Biochemist: A phenylalanine on a helix of the target, a DUF5615 domain-containing protein, meets both CDR1 and CDR2 of our starting nanobody. Both chains are numbered sequentially, without an antibody scheme.

The target sequence is: MKFLVDMPLSPKTAKFLLSLGYDAIHLFEVSQITATDSEIIEMGKKQNRIILTMDLDFGTILAHTGASIPGVIIFRIRYATVDRVNFYLKKLLGTFTEGKIKNSVIVIEETRIRHRPLPIKSE

The starting nanobody is: QVQLVESGGGLVQAGGSLRLSCAASRSISINYIMGWYRQAPGKQRELVADIDGDGGTFYADSVKGRFTIARDNAKNTAYLQMNSLKPEDTAVYYCNALDFEDSGPALWGQGTQVTVSS

Co-folded model of the target and the binder:
């Protein structure tokens, strides 16, 4: 699996994914650190990367476009330190199949895990 | 369906120890993260510790080195060993279980009171 880590998350989370044997880049590593959510989604689609973020707007954009990719993981936990994000991320990657992660919007909250398969239907 | 029951709370003097237990009423998958949260009067609920089915743990900074979370998958039980207790550890302690395999709300216990006297 390949990942694109959004600016609200630490570059240390991208390094953590590399240490697990995944391909990961952080937006800091690309020249456009002011990319919009739509631009980040397009980068994830073109590069076949799952997006890691804290911003619920990614789910909304994907719902409106009806897209089947990229998969998005959204962290909505209190005290989202690097260690806590990495703890939840490791559990998710060990529990969900690659296919499920690549084609879903997954929201990690302290009180629940939400997942919605892509494309998200408006009906 | 699955219920969580906490036990082991009580009154203890500062510097003392308590061990909390959280027993699930049915078998719990290794895909659950079990955790302990606490809430003091007038405060927001805060994370204390998490444990996954493979023994990976996370601790809040305020309890690192004093508290240890453990899990017995055969007994469907999580434990919180609390050492070197301080008056600021006084709270209602809640167990939860968060299922990563199914969408849905986490399971929560009813809570157990821990009171640390000076």
């Amino acid at each position: 699996m390949k990942f694109l880590v959004d600016m609200p998350l630490s570059p240390k989370t991208a390094k953590f994914l590399l240490s697990l044997g995944y391909d990961a880049i952080h937006l800091f590593e690309v020249s456009q650190i002011t990319a919009t959510d739509s631009e980040i989604i397009e980068m994830g689609k073109k590069q076949n990367r799952i997006i890691l973020t804290m911003d619920l707007d990614f789910g909304t954009i994907l719902a409106h476009t009806g897209a089947s990719i990229p998969g998005v993981i959204i962290f909505r936990i209190r005290y989202a330190t690097v260690d806590r994000v990495n703890f939840y991320l490791k559990k998710l990657l060990g529990t969900f199949t690659e296919g499920k992660i690549k084609n879903s919007v997954i929201v990690i909250e302290e009180t629940r895990i939400r997942h919605r398969p892509l494309p998200i239907k408006s009906e | 369906q699955v219920q969580l029951v906490e036990s082991g709370g009580g009154l203890v003097q500062a510097g003392g120890s308590l061990r909390l237990s959280c027993a699930a009423s049915r078998s719990i998958s290794i895909n659950y993260i079990m955790g302990w949260y606490r809430q003091a009067p007038g405060k927001q609920r805060e994370l204390v510790a998490d444990i996954d089915g493979d023994g990976g743990t996370f601790y809040a900074d305020s309890v690192k080195g004093r508290f240890t979370i453990a899990r017995d998958n055969a007994k469907n039980t999580a434990y919180l060993q609390m050492n070197s207790l301080k008056p600021e550890d006084t709270a209602v302690y809640y167990c939860n279980a968060l299922d990563f395999e199914d969408s849905g709300p986490a399971l929560w216990g009813q809570g157990t009171q821990v009171t640390v006297s000076s």

Structural biologist: That is the target's Phe87, and the site extends from its helix to a strand carrying Ile113. All the structures and changes in binding here come from prediction, not measurement.

Biochemist: The first trial makes the mutations Ile51Glu and Phe100Glu in the nanobody. Ile51 has no steady contact, while Phe100, in CDR3, rests against the target's Tyr88, Lys91, Leu92, Thr95 and Ile113. What happens?

Structural biologist: Computed binding goes down, and no reliable pose emerges. A carboxylate probably suits that largely hydrophobic patch poorly, though Glu51 could also disturb the nanobody's fold. The starting design remains the reference, our best so far.

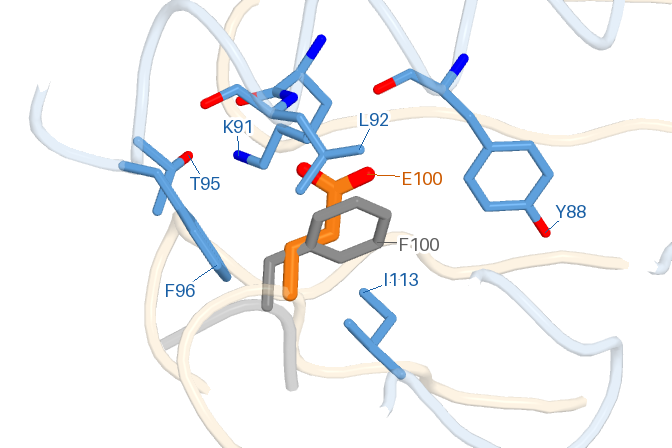
Phe100Glu is shown near Tyr88, Lys91, Leu92 and Ile113, with the old side chain gray, the new one orange and target residues blue. In every panel, a dashed line is a polar contact in that particular model; the description keeps to bonds found in a majority of the models.

Biochemist: What about Gly56Arg with Phe58Leu, in CDR2? Gly56 only grazes the target's Phe87, and Phe58 lies against Asp83, Arg84 and Phe87.

Structural biologist: The pair outperforms the reference in silico and is carried forward. Leu58 keeps the same partners, and Arg56 reaches the target's Lys90. Packing by arginine's long chain may outweigh the repulsion between those positive charges, but neither mutation is tested alone.

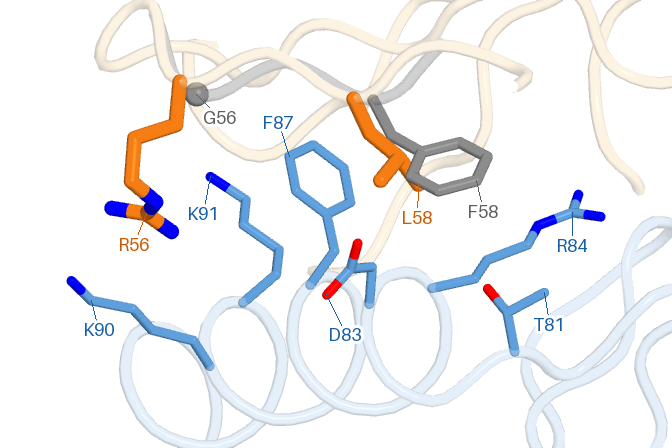
Phe58Leu and Gly56Arg are shown with the target's Asp83, Arg84, Phe87 and Lys90.

Biochemist: Next come Thr57Gln, Phe100Leu and Ser103Gly. Thr57 brushes the target's Phe87, Phe100 occupies its hydrophobic patch, and Ser103 skims Ile113, Arg114 and His115.

Structural biologist: Computed binding goes down sharply, without a dependable pose. Leucine may fill less of the patch than the ring does, and glycine could loosen CDR3, but the effects cannot be separated.

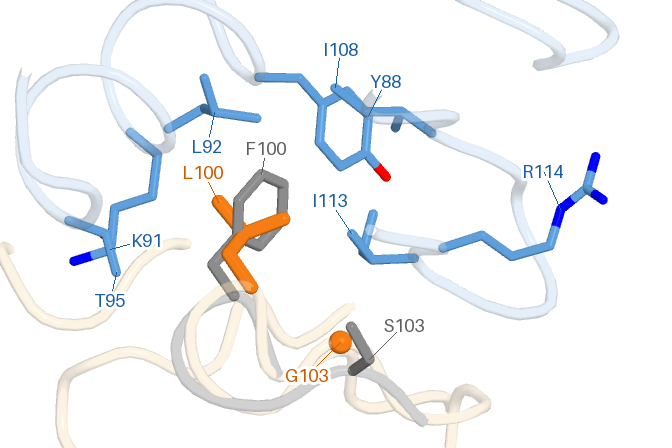
Phe100Leu and Ser103Gly appear with the target's Tyr88, Lys91, Leu92 and Ile113.

Biochemist: And Leu98Gln alone? This CDR3 leucine leans on the target's Arg112 and Ile113.

Structural biologist: It underperforms in silico, so the leucine stays. Gln98 retains both partners and adds hydrogen bonds to the target backbone at Glu109 and Arg112. Those bonds may not repay the cost of stripping water from an amide in this model.

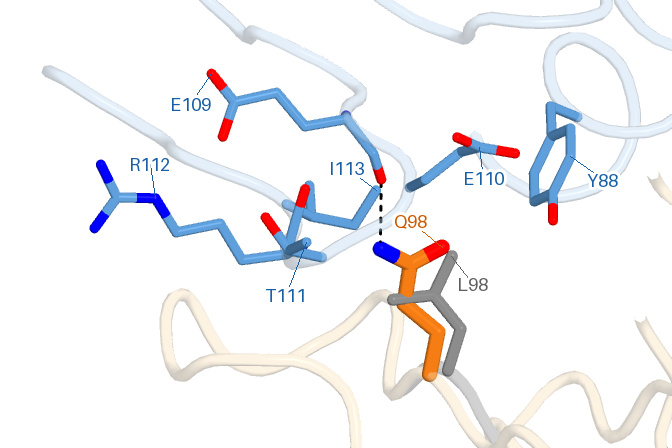
Leu98Gln is shown beside the target's Glu109, Arg112 and Ile113.

Biochemist: Suppose Leu98Ile puts an isomer in that same spot against Arg112 and Ile113?

Structural biologist: Computed binding goes far down, and the complex has no trustworthy pose. Hydrophobicity alone is apparently insufficient. Isoleucine branches next to the backbone, whereas leucine and glutamine do not, so shape may matter here.

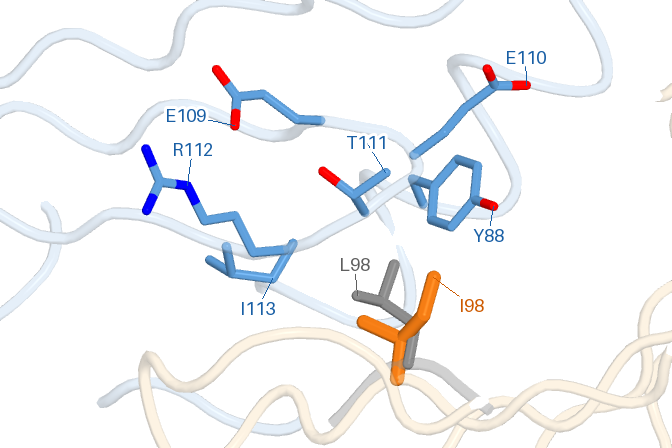
Leu98Ile is drawn with the target's Tyr88, Arg112 and Ile113.

Biochemist: Take Leu98Ser, Phe100Trp and Pro105Trp together. Leu98 and Phe100 both contact the target's Ile113, while Pro105 lightly touches Thr111 and Arg112.

Structural biologist: That trial underperforms badly in silico and yields no credible pose. Serine could leave a gap, the tryptophans could crowd the site, and losing proline could relax the loop. Any of these might be responsible.

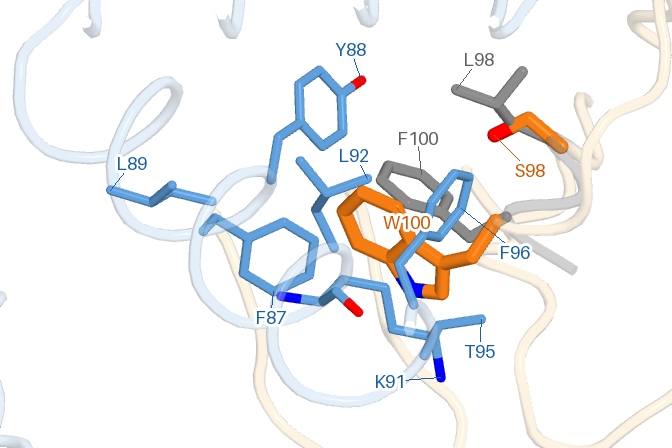
Phe100Trp and Leu98Ser are laid onto the earlier design's pose, near the target's Tyr88, Lys91 and Leu92.

Biochemist: How do Asn31Lys and Leu58Met fare? Asn31, in CDR1, sits against the target's Thr95, and Leu58 against Asp83, Arg84 and Phe87.

Structural biologist: There is a large drop in computed binding, and the pose is uncertain. Lys31 may bring positive charge too near the target's Lys91, or flexible methionine may settle less well than leucine.

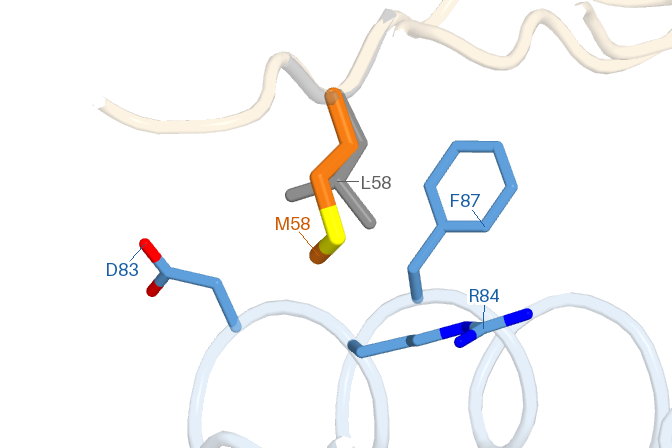
Leu58Met is overlaid on the earlier design's pose, with the target's Asp83, Arg84 and Phe87.

Biochemist: Now Asp52Phe with Leu58Arg. In this reference Asp52 just grazes the target's Phe87, and Leu58 still lies on Asp83, Arg84 and Phe87.

Structural biologist: The pair underperforms heavily in silico, with no convincing placement. Arg58 might pair with Asp83, but it would also neighbor Arg84. Replacing Asp52 removes a negative charge near the target's Lys91, which could hurt too.

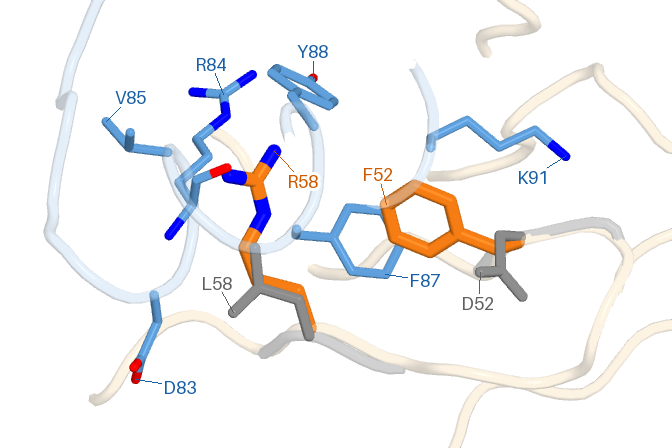
Leu58Arg and Asp52Phe are superposed on the earlier design's pose, by the target's Asp83, Arg84, Phe87 and Lys91.

Biochemist: What of Asn31Tyr, Phe100Leu and Ser103Asn? Asn31 meets the target's Thr95, Phe100 covers the patch around Leu92, and Ser103 hardly reaches the strand at Ile113.

Structural biologist: Computed binding goes down steeply, and no firm pose is found. Both trials containing Phe100Leu go this way, which suggests the ring matters, although each includes other mutations.

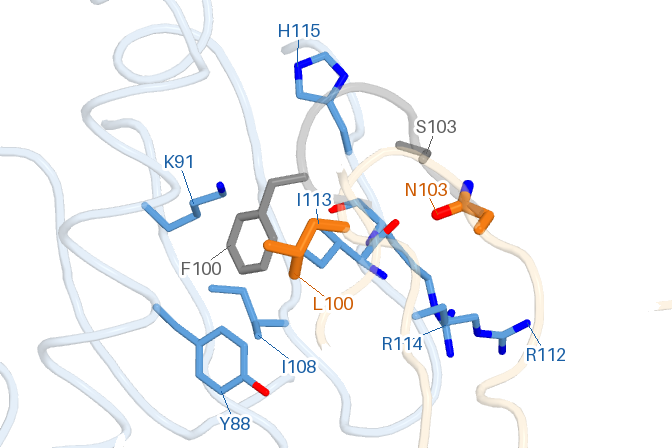
Phe100Leu and Ser103Asn are shown with the target's Tyr88, Lys91, Ile113 and His115.

Biochemist: Then Ser103Val by itself, at that light contact with the target's Ile113, Arg114 and His115?

Structural biologist: It outperforms the reference in silico by a wide margin and takes its place. Val103 nestles against the target's Phe96 and Ile113, and the nanobody's Gly104 gains a backbone-to-backbone hydrogen bond with Ile113. Valine probably covers hydrophobic surface that serine cannot, while steadying the loop along the strand.

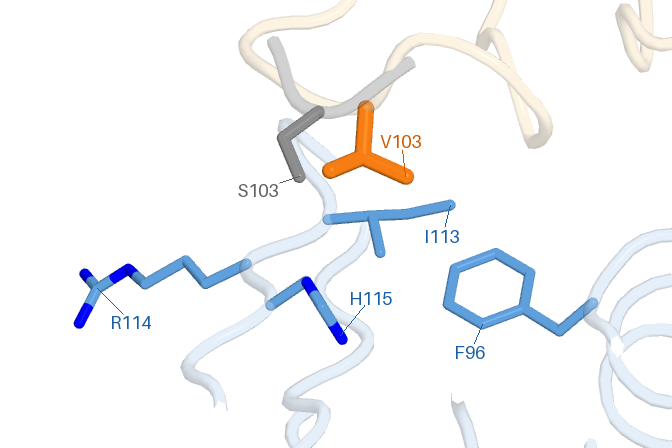
Ser103Val appears beside the target's Phe96, Ile113, Arg114 and His115.

Biochemist: Consider Ile33Val with Phe100Asn. Ile33, in CDR1, now contacts the target's Phe87, Tyr88 and Lys91, and Phe100 still spans Tyr88, Lys91, Leu92, Thr95 and Ile113.

Structural biologist: Down goes computed binding, by a lot, with no reliable pose. Both replacements are smaller, and asparagine is polar too, so together they probably strip hydrophobic cover from the helix.

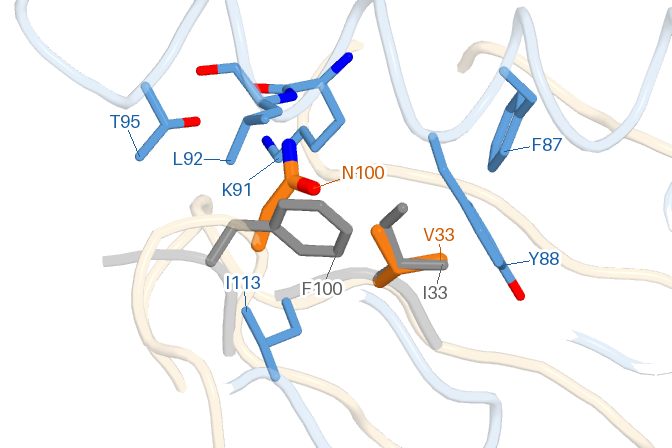
Phe100Asn and Ile33Val are placed on the earlier design's pose, with the target's Phe87, Tyr88, Lys91 and Ile113.

Biochemist: And Ala106Asn? This CDR3 alanine touches the target's Thr111, and their backbones share a hydrogen bond.

Structural biologist: The mutation underperforms severely in silico, leaving the pose unresolved. Paired backbones may leave little room, so a larger, polar side chain could push them apart.

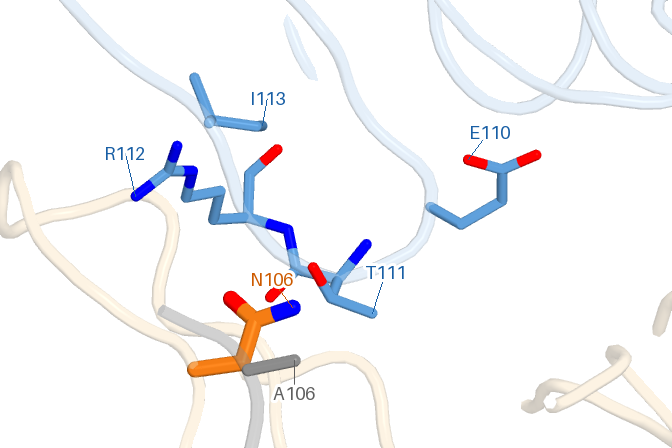
Ala106Asn is drawn with the target's Glu110, Thr111 and Arg112.

Biochemist: Next are Asn31Gln and Asp52Asn. Asn31 rests on the target's Thr95, while Asp52 only brushes Phe87 and Lys91.

Structural biologist: Computed binding goes down a long way. Yet Gln31 hydrogen-bonds to Lys91 and Thr95, and Asn52 still brushes Phe87, so the contacts do not explain it. Losing aspartate's charge near Lys91 is one possibility.

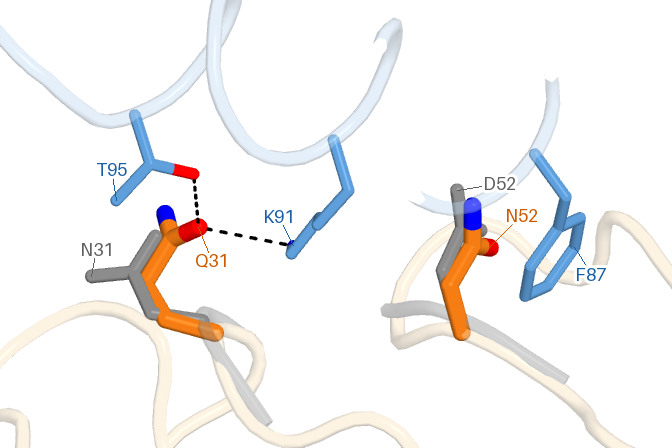
Asn31Gln and Asp52Asn are shown with the target's Phe87, Lys91 and Thr95.

Biochemist: Leu98Gln returns, now on the reference containing Val103. The leucine still lies against the target's Arg112 and Ile113. What happens this time?

Structural biologist: Computed binding is about unchanged, and the reference keeps Leu98. Gln98 holds the same partners without its earlier hydrogen bonds, and the nanobody's Asp50 gains packing against the target's Tyr88. Perhaps a loop steadied by Val103 tolerates glutamine better.

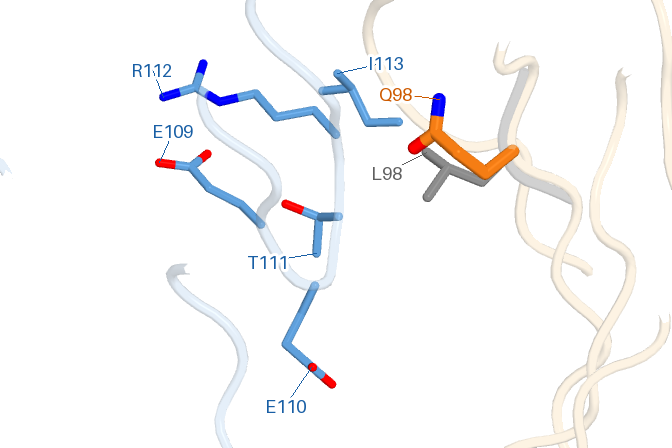
Leu98Gln appears with the target's Glu109, Arg112 and Ile113.

Biochemist: What about Asn31Ser, Asp50Glu and Asn96His? Asn31 contacts the target's Thr95. Asp50, in CDR2, touches Phe87 and hydrogen-bonds to Tyr88, and Asn96, in CDR3, scarcely reaches Glu110.

Structural biologist: The trio outperforms in silico and becomes the reference. Glu50 keeps the hydrogen bond and packs against both rings, His96 hydrogen-bonds to the backbone of Glu110, and Ser31 only skims Lys91 and Thr95. The nanobody's Tyr37 also gains contact with Glu110, and Arg56 hydrogen-bonds to the backbone of Phe87. Longer reach at positions 50 and 96 may help, but no one mutation can take the credit.

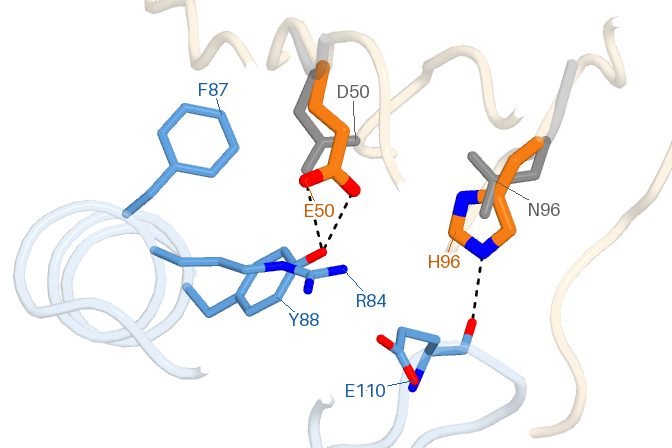
Asp50Glu and Asn96His are shown with the target's Phe87, Tyr88 and Glu110.

Biochemist: Now Ile30Trp with Leu98Asp. Ile30, in CDR1, makes a backbone hydrogen bond to the target's Lys91, and Leu98 leans on Arg112 and Ile113.

Structural biologist: Computed binding goes down drastically, with no dependable pose. Tryptophan's bulk could displace CDR1, and a short, charged aspartate may cover Ile113 poorly, even with Arg112 nearby.

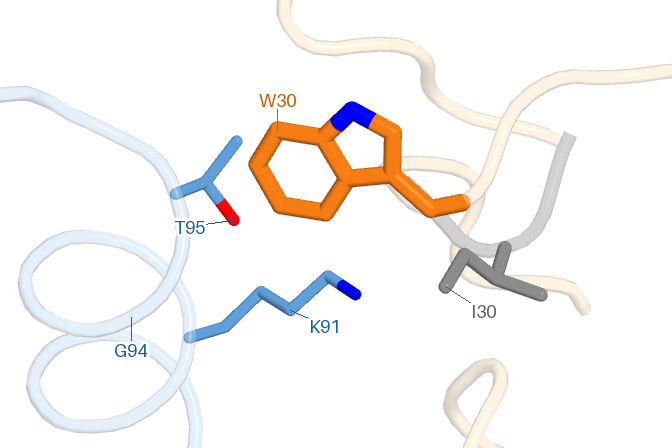
Ile30Trp is laid onto the earlier design's pose, near the target's Lys91, Gly94 and Thr95.

Biochemist: And Glu50Asp with Leu98Phe? Glu50 packs against the target's Phe87 and Tyr88 and hydrogen-bonds to the latter, while Leu98 meets Arg112 and Ile113.

Structural biologist: This pair underperforms greatly in silico, and its placement is unclear. Earlier references accommodate Asp50, so I suspect the ring at position 98 is too bulky, though the trial does not isolate it.

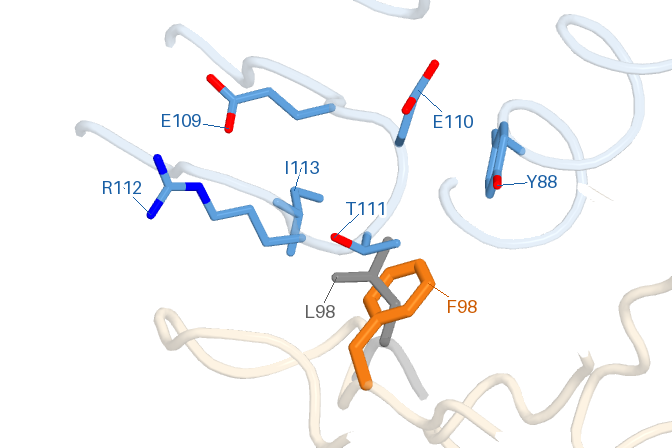
Leu98Phe is drawn with the target's Tyr88, Arg112 and Ile113.

Biochemist: Which design is best overall?

Structural biologist: The one carrying Asn31Ser, Asp50Glu, Gly56Arg, Phe58Leu, Asn96His and Ser103Val. It far outperforms the start in silico, and its interface is predicted with confidence.

Its sequence is: QVQLVESGGGLVQAGGSLRLSCAASRSISISYIMGWYRQAPGKQRELVAEIDGDGRTLYADSVKGRFTIARDNAKNTAYLQMNSLKPEDTAVYYCHALDFEDVGPALWGQGTQVTVSS

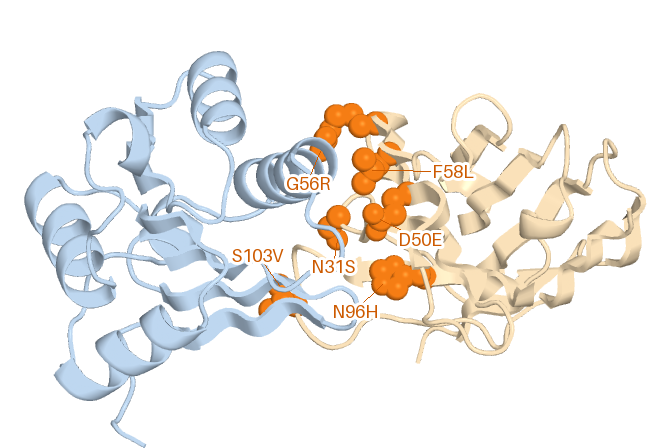
The whole final complex is shown with the target pale blue, the nanobody pale orange and the side chains that differ from the start as orange spheres.

Biochemist: So what does this target want from a binder?

Structural biologist: The predictions favor a closely fitted, hydrophobic CDR3. The nanobody's Phe100 bridges the target's helix and strand, Leu98 lies on Arg112 and Ile113, and Val103, the clearest single gain, covers Phe96 and Ile113. Small residues at 104 and 106 pair their backbones with the target's Ile113 and Thr111.

Around the target's Phe87 and Tyr88, they favor hydrophobic Ile33 and Leu58, Glu50 as a hydrogen-bond partner, and the long side chain of Arg56. His96 bonds to the target backbone at Glu110, and Ile30's backbone to Lys91. From the framework, Tyr37 and Leu47 meet the target's Arg84, while Gln44 and Arg45 hydrogen-bond to Arg78.

They disfavor isoleucine at nanobody position 98 and asparagine at 106. With less certainty, because those mutations come in groups, they also argue against replacing Phe100, removing the charge of Asp52 or enlarging residue 31. Extra hydrogen bonds alone do not ensure better predicted binding.